An aromatic side chain on one of the target's strands, a phenylalanine, sits at the centre of this site, with a loop tryptophan and a polar patch nearby. The target is a lipid/polyisoprenoid-binding YceI-like domain-containing protein from Saprospira, possibly just one domain of it, and the binder is a 63-residue helical minibinder. Every structure and outcome here is a computer prediction, not a measurement.

Target sequence: MKQLWISLSMLLFATSLTAQSTVTFKIKNAGFTVPGSFSDFKTEIKYDKKVPRQSYFNGSIQVKSIDTDNNARDKHLRNEDFFEVDTYPEMSFQSTAVSEVSANRLKIAGNLKIKNVSKKVVFEVKVSEKNGKTVFDTELQINRRDFEVGGSSWTLANKLTLFLHIEQ

Starting binder: MNPDYNPAVREALETFREMLADPDLSPKQRRFLEEQYDYYASRPNLTRKEILDRLYFEQKKAQ

Computed backbone of the complex, before any changes:
Amino acid sequence: MKQLWISLSMLLFATSLTAQSTVTFKIKNAGFTVPGSFSDFKTEIKYDKKVPRQSYFNGSIQVKSIDTDNNARDKHLRNEDFFEVDTYPEMSFQSTAVSEVSANRLKIAGNLKIKNVSKKVVFEVKVSEKNGKTVFDTELQINRRDFEVGGSSWTLANKLTLFLHIEQ
Amino acid sequence: MNPDYNPAVREALETFREMLADPDLSPKQRRFLEEQYDYYASRPNLTRKEILDRLYFEQKKAQ
Repeated sequence: MKQLWISLSMLLFATSLTAQSTVTFKIKNAGFTVPGSFSDFKTEIKYDKKVPRQSYFNGSIQVKSIDTDNNARDKHLRNEDFFEVDTYPEMSFQSTAVSEVSANRLKIAGNLKIKNVSKKVVFEVKVSEKNGKTVFDTELQINRRDFEVGGSSWTLANKLTLFLHIEQ
Repeated sequence: MNPDYNPAVREALETFREMLADPDLSPKQRRFLEEQYDYYASRPNLTRKEILDRLYFEQKKAQ
């Protein structure tokens, strides 16, 4: 009884800390939108509102945490045909430049590494506030073929959209 | 579109119909899409998860 109560309290506290930030994606397969998520990720973000160029946006994702709500598909995505997670357990992003485009909108340039491929990407981040936290929202379109994630397919799209909602 | 279809099935039928309009489909690709269309057209109550799971299985089988 005491042990179960303590475990429940710790679980509730942990889910509250992680359930507010999400990393999700969408990709077309045979015309259908397949949603997915990554549940294990870390961010290191310094947002300097007064001097935006002193900000940095860094993050990493444990690729094995991929979840498309299909165990066989997730196993396939982890193997050498796609992410090769045993060889490349993480994908990462490190910002190289941050500027303000307009009030509460940032332009971020940086290096995205997936598997053994690193590519420069540029995207916008919307900054807002929710319950005393700073919130960063972004959409990033990437081409999986640029990173050697899966081969050519007549049904699986090359382009996918990554959605990041980060609260800190 | 028949209003009795679940939204996911309606989307599937529209999607396959659009793909089948491609004149450059191979006979194998056309046959695959026609089979999927017929399957979902006869099952108006499938969920989005059921559709995506079956699509993955059918694509692996066709490989």

Binder helices 1 and 3 gather around target F32, helix 2 lies against target W154, and helix 3 also meets target D69, N70 and H76. Substitutions are always in the binder. Each mutant is built on and compared with the incumbent, the best design so far.

## Mutant 1: Q29M+F32Y+K49H

Binder Q29 and F32, on helix 2, rest against target W154, while binder K49, on helix 3, makes a salt bridge and a backbone hydrogen bond with target D69. With all three replaced, predicted affinity decreases. No reliable binding pose emerges. Losing lysine's charge may matter, but the substitutions cannot be judged separately.

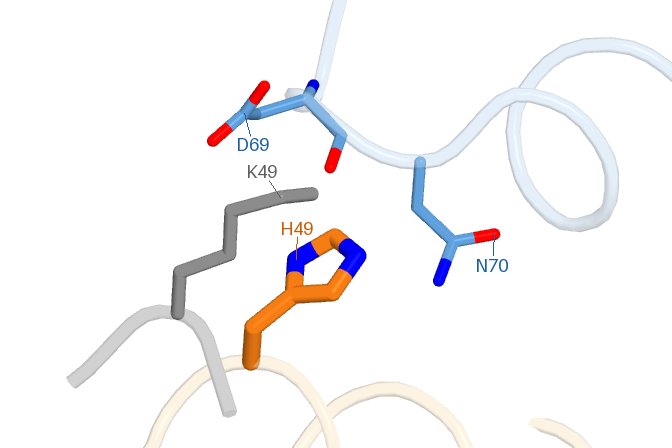
Binder K49H near target D69 and N70, with the old side chain gray, the new one orange and target residues blue. Dashes in these pictures mark polar contacts in a single prediction; a bond that most other predictions lack is treated as absent in the text.

## Mutant 2: K49E

This reverses the charge of the lysine paired with target D69. The modelled interaction gets weaker, and the binder's placement becomes uncertain. Glutamate probably trades an attraction to the aspartate for a repulsion.

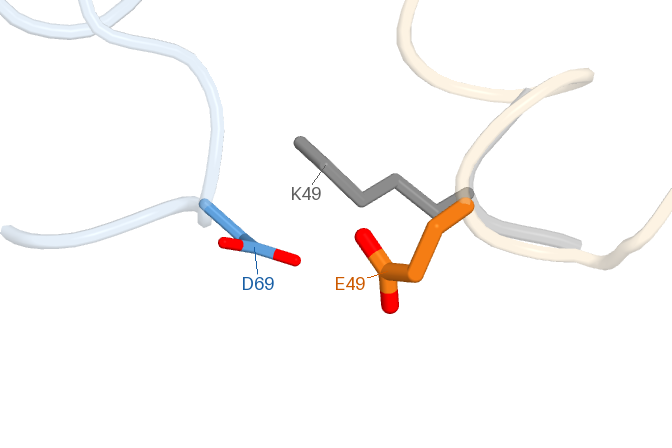
K49E, laid onto the earlier design's pose, beside target D69.

## Mutant 3: L55A

Binder L55, on helix 3, packs against target A30 and F32. Trimming it to alanine is predicted to be harmful. The complex has no dependable pose, plausibly because a methyl group leaves nonpolar space unfilled.

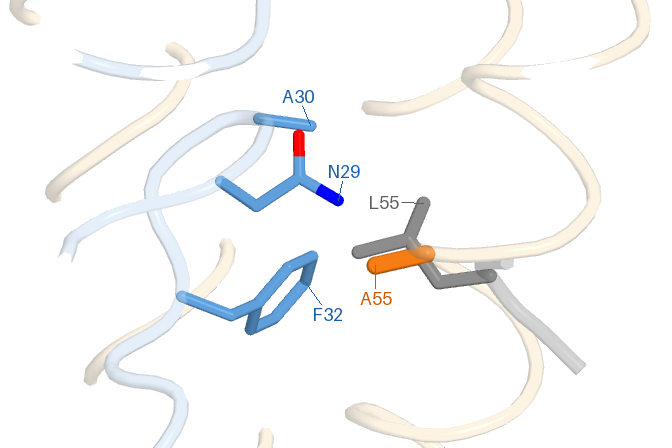
L55A with target N29, A30 and F32.

## Mutant 4: L52H

One turn earlier, binder L52 contacts target F32 and V34. Predicted affinity decreases with histidine here, and the docking is no longer clear. A polar ring is likely a poor partner for these hydrophobic side chains.

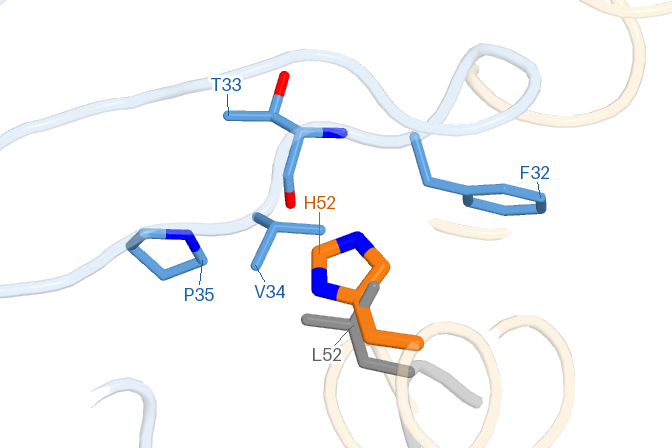
L52H beside target F32, T33, V34 and P35.

## Mutant 5: M19K

Binder M19, on helix 1, touches target A30. Lysine is predicted to be harmless, with about the same affinity, and the starting design remains the incumbent. K19 still meets the alanine, perhaps through its hydrocarbon stem. Elsewhere, binder R48 loses its hydrogen bond to the backbone of target T33.

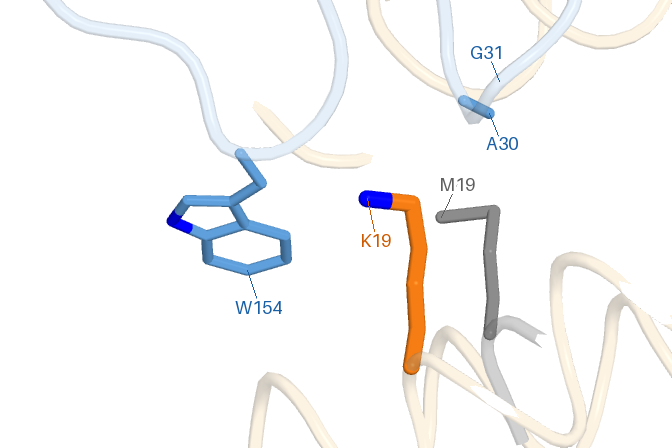
M19K with target A30, G31 and W154.

## Mutant 6: L55F

The leucine against target A30 and F32 now becomes aromatic. Predicted affinity increases, and L55F is carried forward. F55 keeps the same partners, so the gain probably comes from filling the space more fully. That fits the loss seen with alanine.

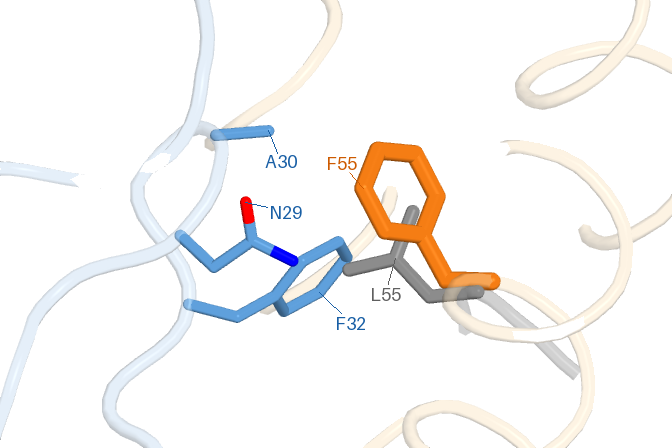
L55F with target N29, A30 and F32.

## Mutant 7: Q29R

Binder Q29 lies against target W154. With arginine in its place, the modelled interaction gets much weaker and no trustworthy pose remains. Arginine can often stack on tryptophan, and the contacts do not explain this result.

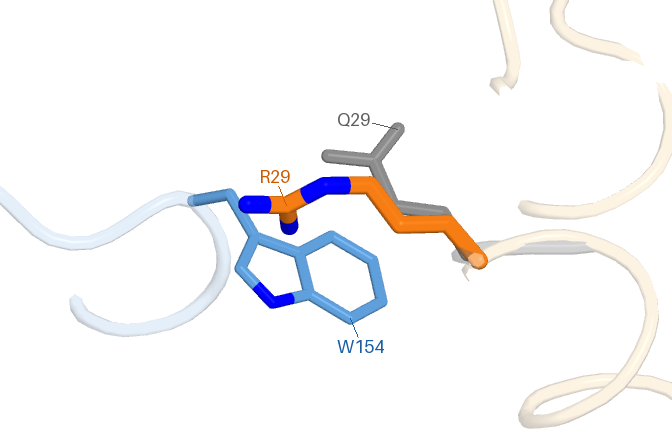
Q29R, laid onto the earlier design's pose, next to target W154.

## Mutant 8: F32Y+L33F+L52W

Binder F32 and L33 both touch target W154, and binder L52 sits against target F32. Enlarging all three is predicted to be very harmful. The binder has no well-defined position on the target. Crowding is a reasonable guess, though no single substitution can be blamed.

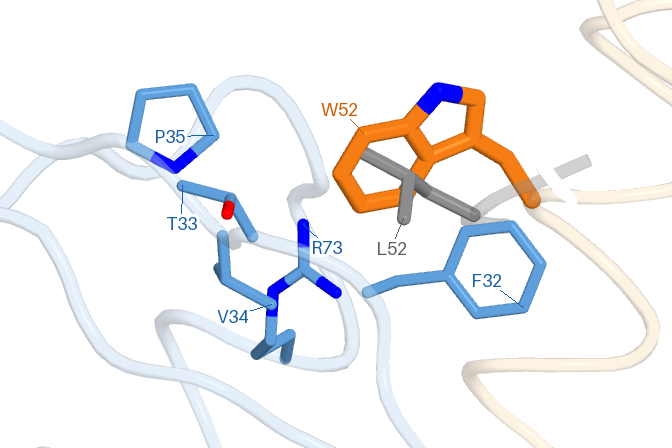
L52W with target F32, T33, V34, P35 and R73.

## Mutant 9: L33M+K49N

Binder L33 packs against target W154, and binder K49 pairs with target D69. Predicted affinity decreases sharply, leaving the pose unresolved. Asparagine cannot form the salt bridge, which would fit the earlier losses at position 49, but L33M may contribute too.

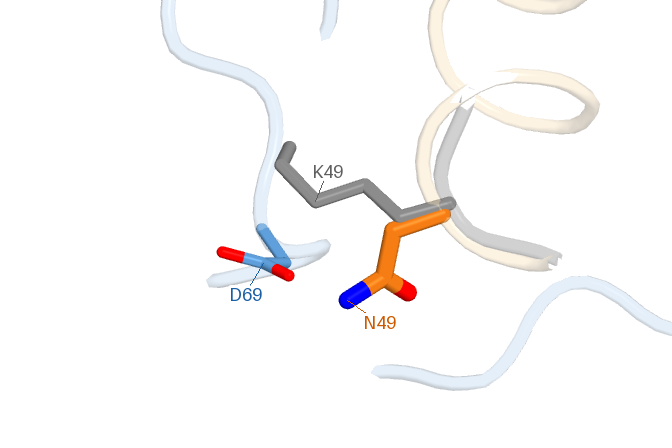
K49N, laid onto the earlier design's pose, near target D69.

## Mutant 10: T15I+M19F+K60M

On binder helix 1, T15 touches target G31 and M19 touches target A30. Binder K60, late in helix 3, has no lasting target contact. The modelled interaction gets stronger, and all three substitutions join the incumbent. I15 now reaches target G31 and F32, F19 covers target A30 and G31, and M60 just grazes target H76. Broader nonpolar packing is the likely benefit, although the credit cannot be divided.

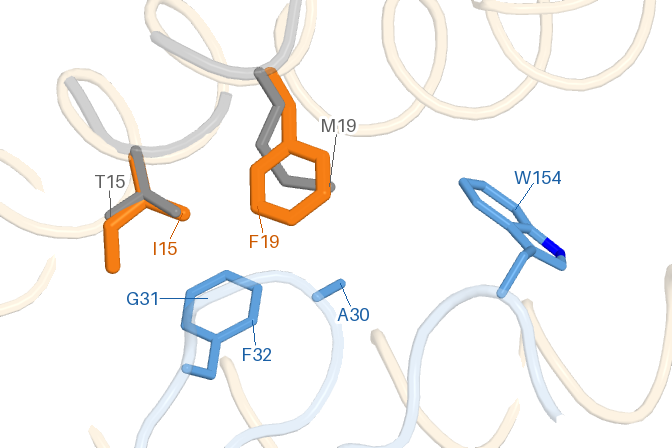
T15I and M19F with target A30, G31, F32 and W154.

## Mutant 11: Q36M

Binder Q36, on helix 2, makes no consistent contact with the target. Methionine is predicted to be helpful and is kept. M36 also stays clear of the target, but binder Y40 now packs against target F32. The effect may be indirect, through a shift in the binder's own packing.

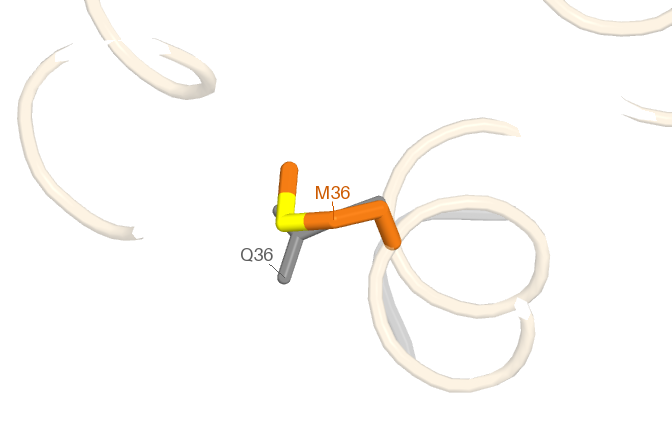
Q36M, with no target residue close enough to be drawn.

## Mutant 12: F19S+K49Y+L52V

Binder F19 touches target A30, K49 pairs with target D69, and L52 contacts target F32. Together the substitutions bring a large decrease in predicted affinity, with no credible pose. Shrinking two hydrophobic side chains and removing the positive charge could each play a part.

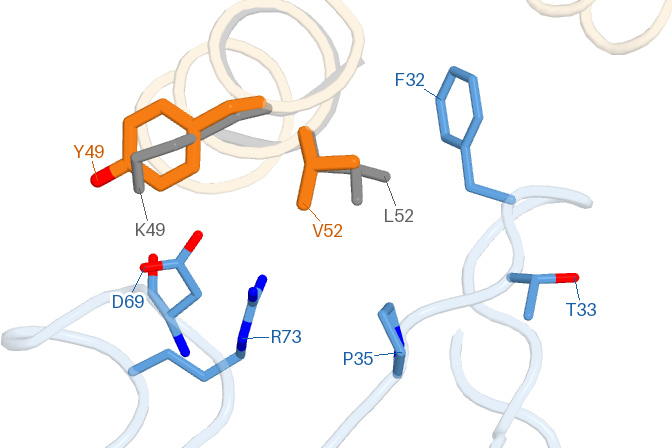
L52V and K49Y, laid onto the earlier design's pose, with target F32, T33, P35, D69 and R73.

## Mutant 13: E35R+R48Y

Binder E35, on helix 2, has no stable target contact, and binder R48, on helix 3, by now only brushes target T33. Predicted affinity increases, making this pair part of the incumbent. Y48 hydrogen-bonds to the backbone of target T33, binder L52 regains contact with target V34, and R35 stays off the interface. A better seating of helix 3 may be responsible, but neither substitution is tested alone.

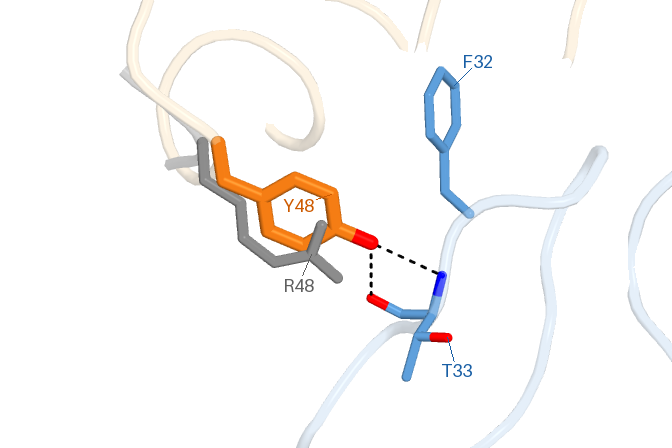
R48Y beside target F32 and T33.

## Mutant 14: Y56E

Binder Y56, on helix 3, lies against target A72 and R73 and hydrogen-bonds to target H76. Glutamate makes the modelled interaction far weaker. E56 still touches R73 and gains a salt bridge to it, but loses the other two target partners. An exposed ion pair apparently cannot replace the ring's packing and the hydroxyl's reach.

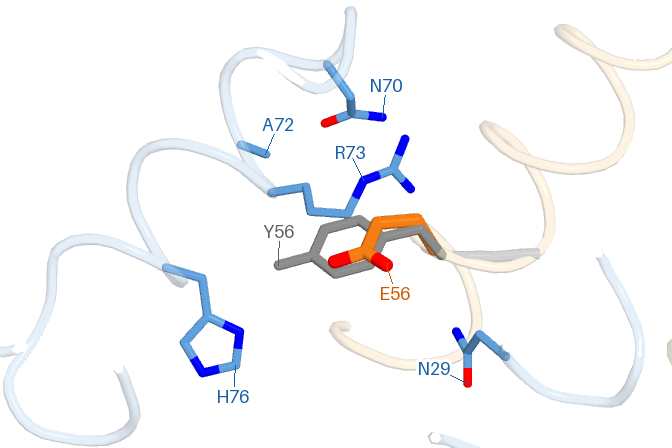
Y56E with target N29, N70, A72, R73 and H76.

## Mutant 15: Q29R+F57E

Binder Q29 still rests on target W154, while binder F57, on helix 3, has no regular target contact. Predicted affinity is essentially unchanged, so the incumbent stays. R29 packs against the tryptophan and E57 remains out of contact. Q29R alone was predicted to be very harmful in mutant 7, so its effect seems to depend on context, whether F57E or the substitutions adopted since.

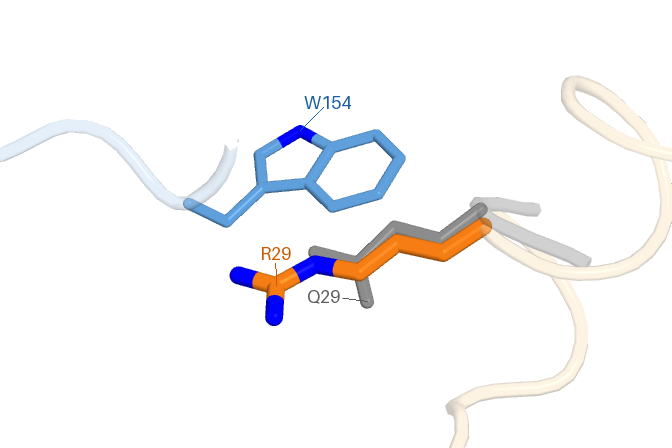
Q29R next to target W154.

## Mutant 16: L33R+D53S

Binder L33 contacts target W154, and binder D53, on helix 3, hydrogen-bonds to target N70. The pair is predicted to be very harmful, and no convincing complex results. Arginine puts charge into a nonpolar contact, and serine may be too short to reach the asparagine. Either could account for the loss.

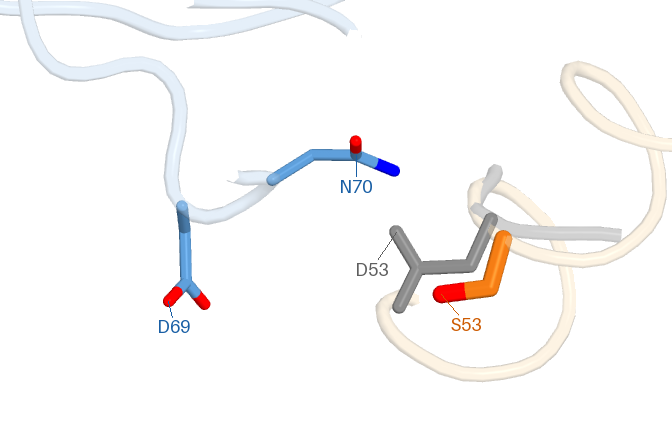
D53S, laid onto the earlier design's pose, with target D69 and N70.

## Mutant 17: N2D

Binder N2 sits in the N-terminal loop, with no persistent target contact. The modelled interaction stays about the same, and the substitution is not kept. D2 does not engage the target either, which probably explains the indifference.

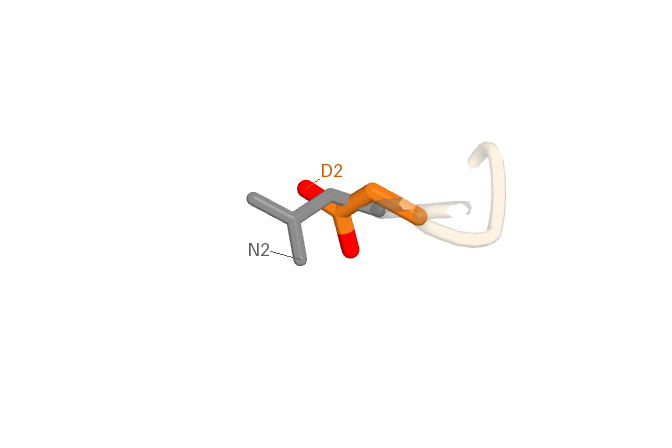
N2D, with no target residue near enough to be shown.

## The final design

The best design overall is mutant 13, which carries T15I+M19F+E35R+Q36M+R48Y+L55F+K60M. Its predicted affinity is far higher than the starting design's, and its interface is modelled with confidence.

Final binder: MNPDYNPAVREALEIFREFLADPDLSPKQRRFLERMYDYYASRPNLTYKEILDRFYFEQMKAQ

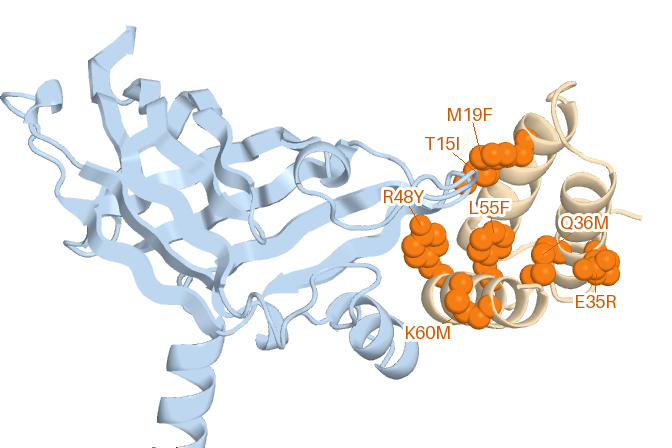
The whole final complex, with the target pale blue, the binder pale orange and side chains that differ from the start as orange spheres.

## What the target wants

The predictions favor a hydrophobic cradle for target F32, formed by binder A12, I15, F16, Y40, I51, L52 and F55. Position 55 does best with a large aromatic side chain and poorly with alanine, while leucine is the best residue tried at 52. Binder position 19, against target A30, accepts lysine as well as methionine, and phenylalanine there is part of a favorable combination. Methionine at binder position 36 is favored even without direct contact.

Around target W154, the predictions support keeping binder F32 and L33, although both are only ever changed alongside other positions. Glutamine is the safer choice at binder position 29, since arginine gives mixed results.

Along binder helix 3, they favor a positive lysine at 49 for target D69 and a tyrosine at 56 for target A72, R73 and H76. The best model also has hydrogen bonds from binder Y48 to the target T33 backbone, from binder D53 to target N70, and from binder Q59 to target N29 and T155. The changes they argue against are removing the positive charge at 49, placing small or polar residues in the cradle at 52 and 55, and giving up the ring at 56 for a salt bridge.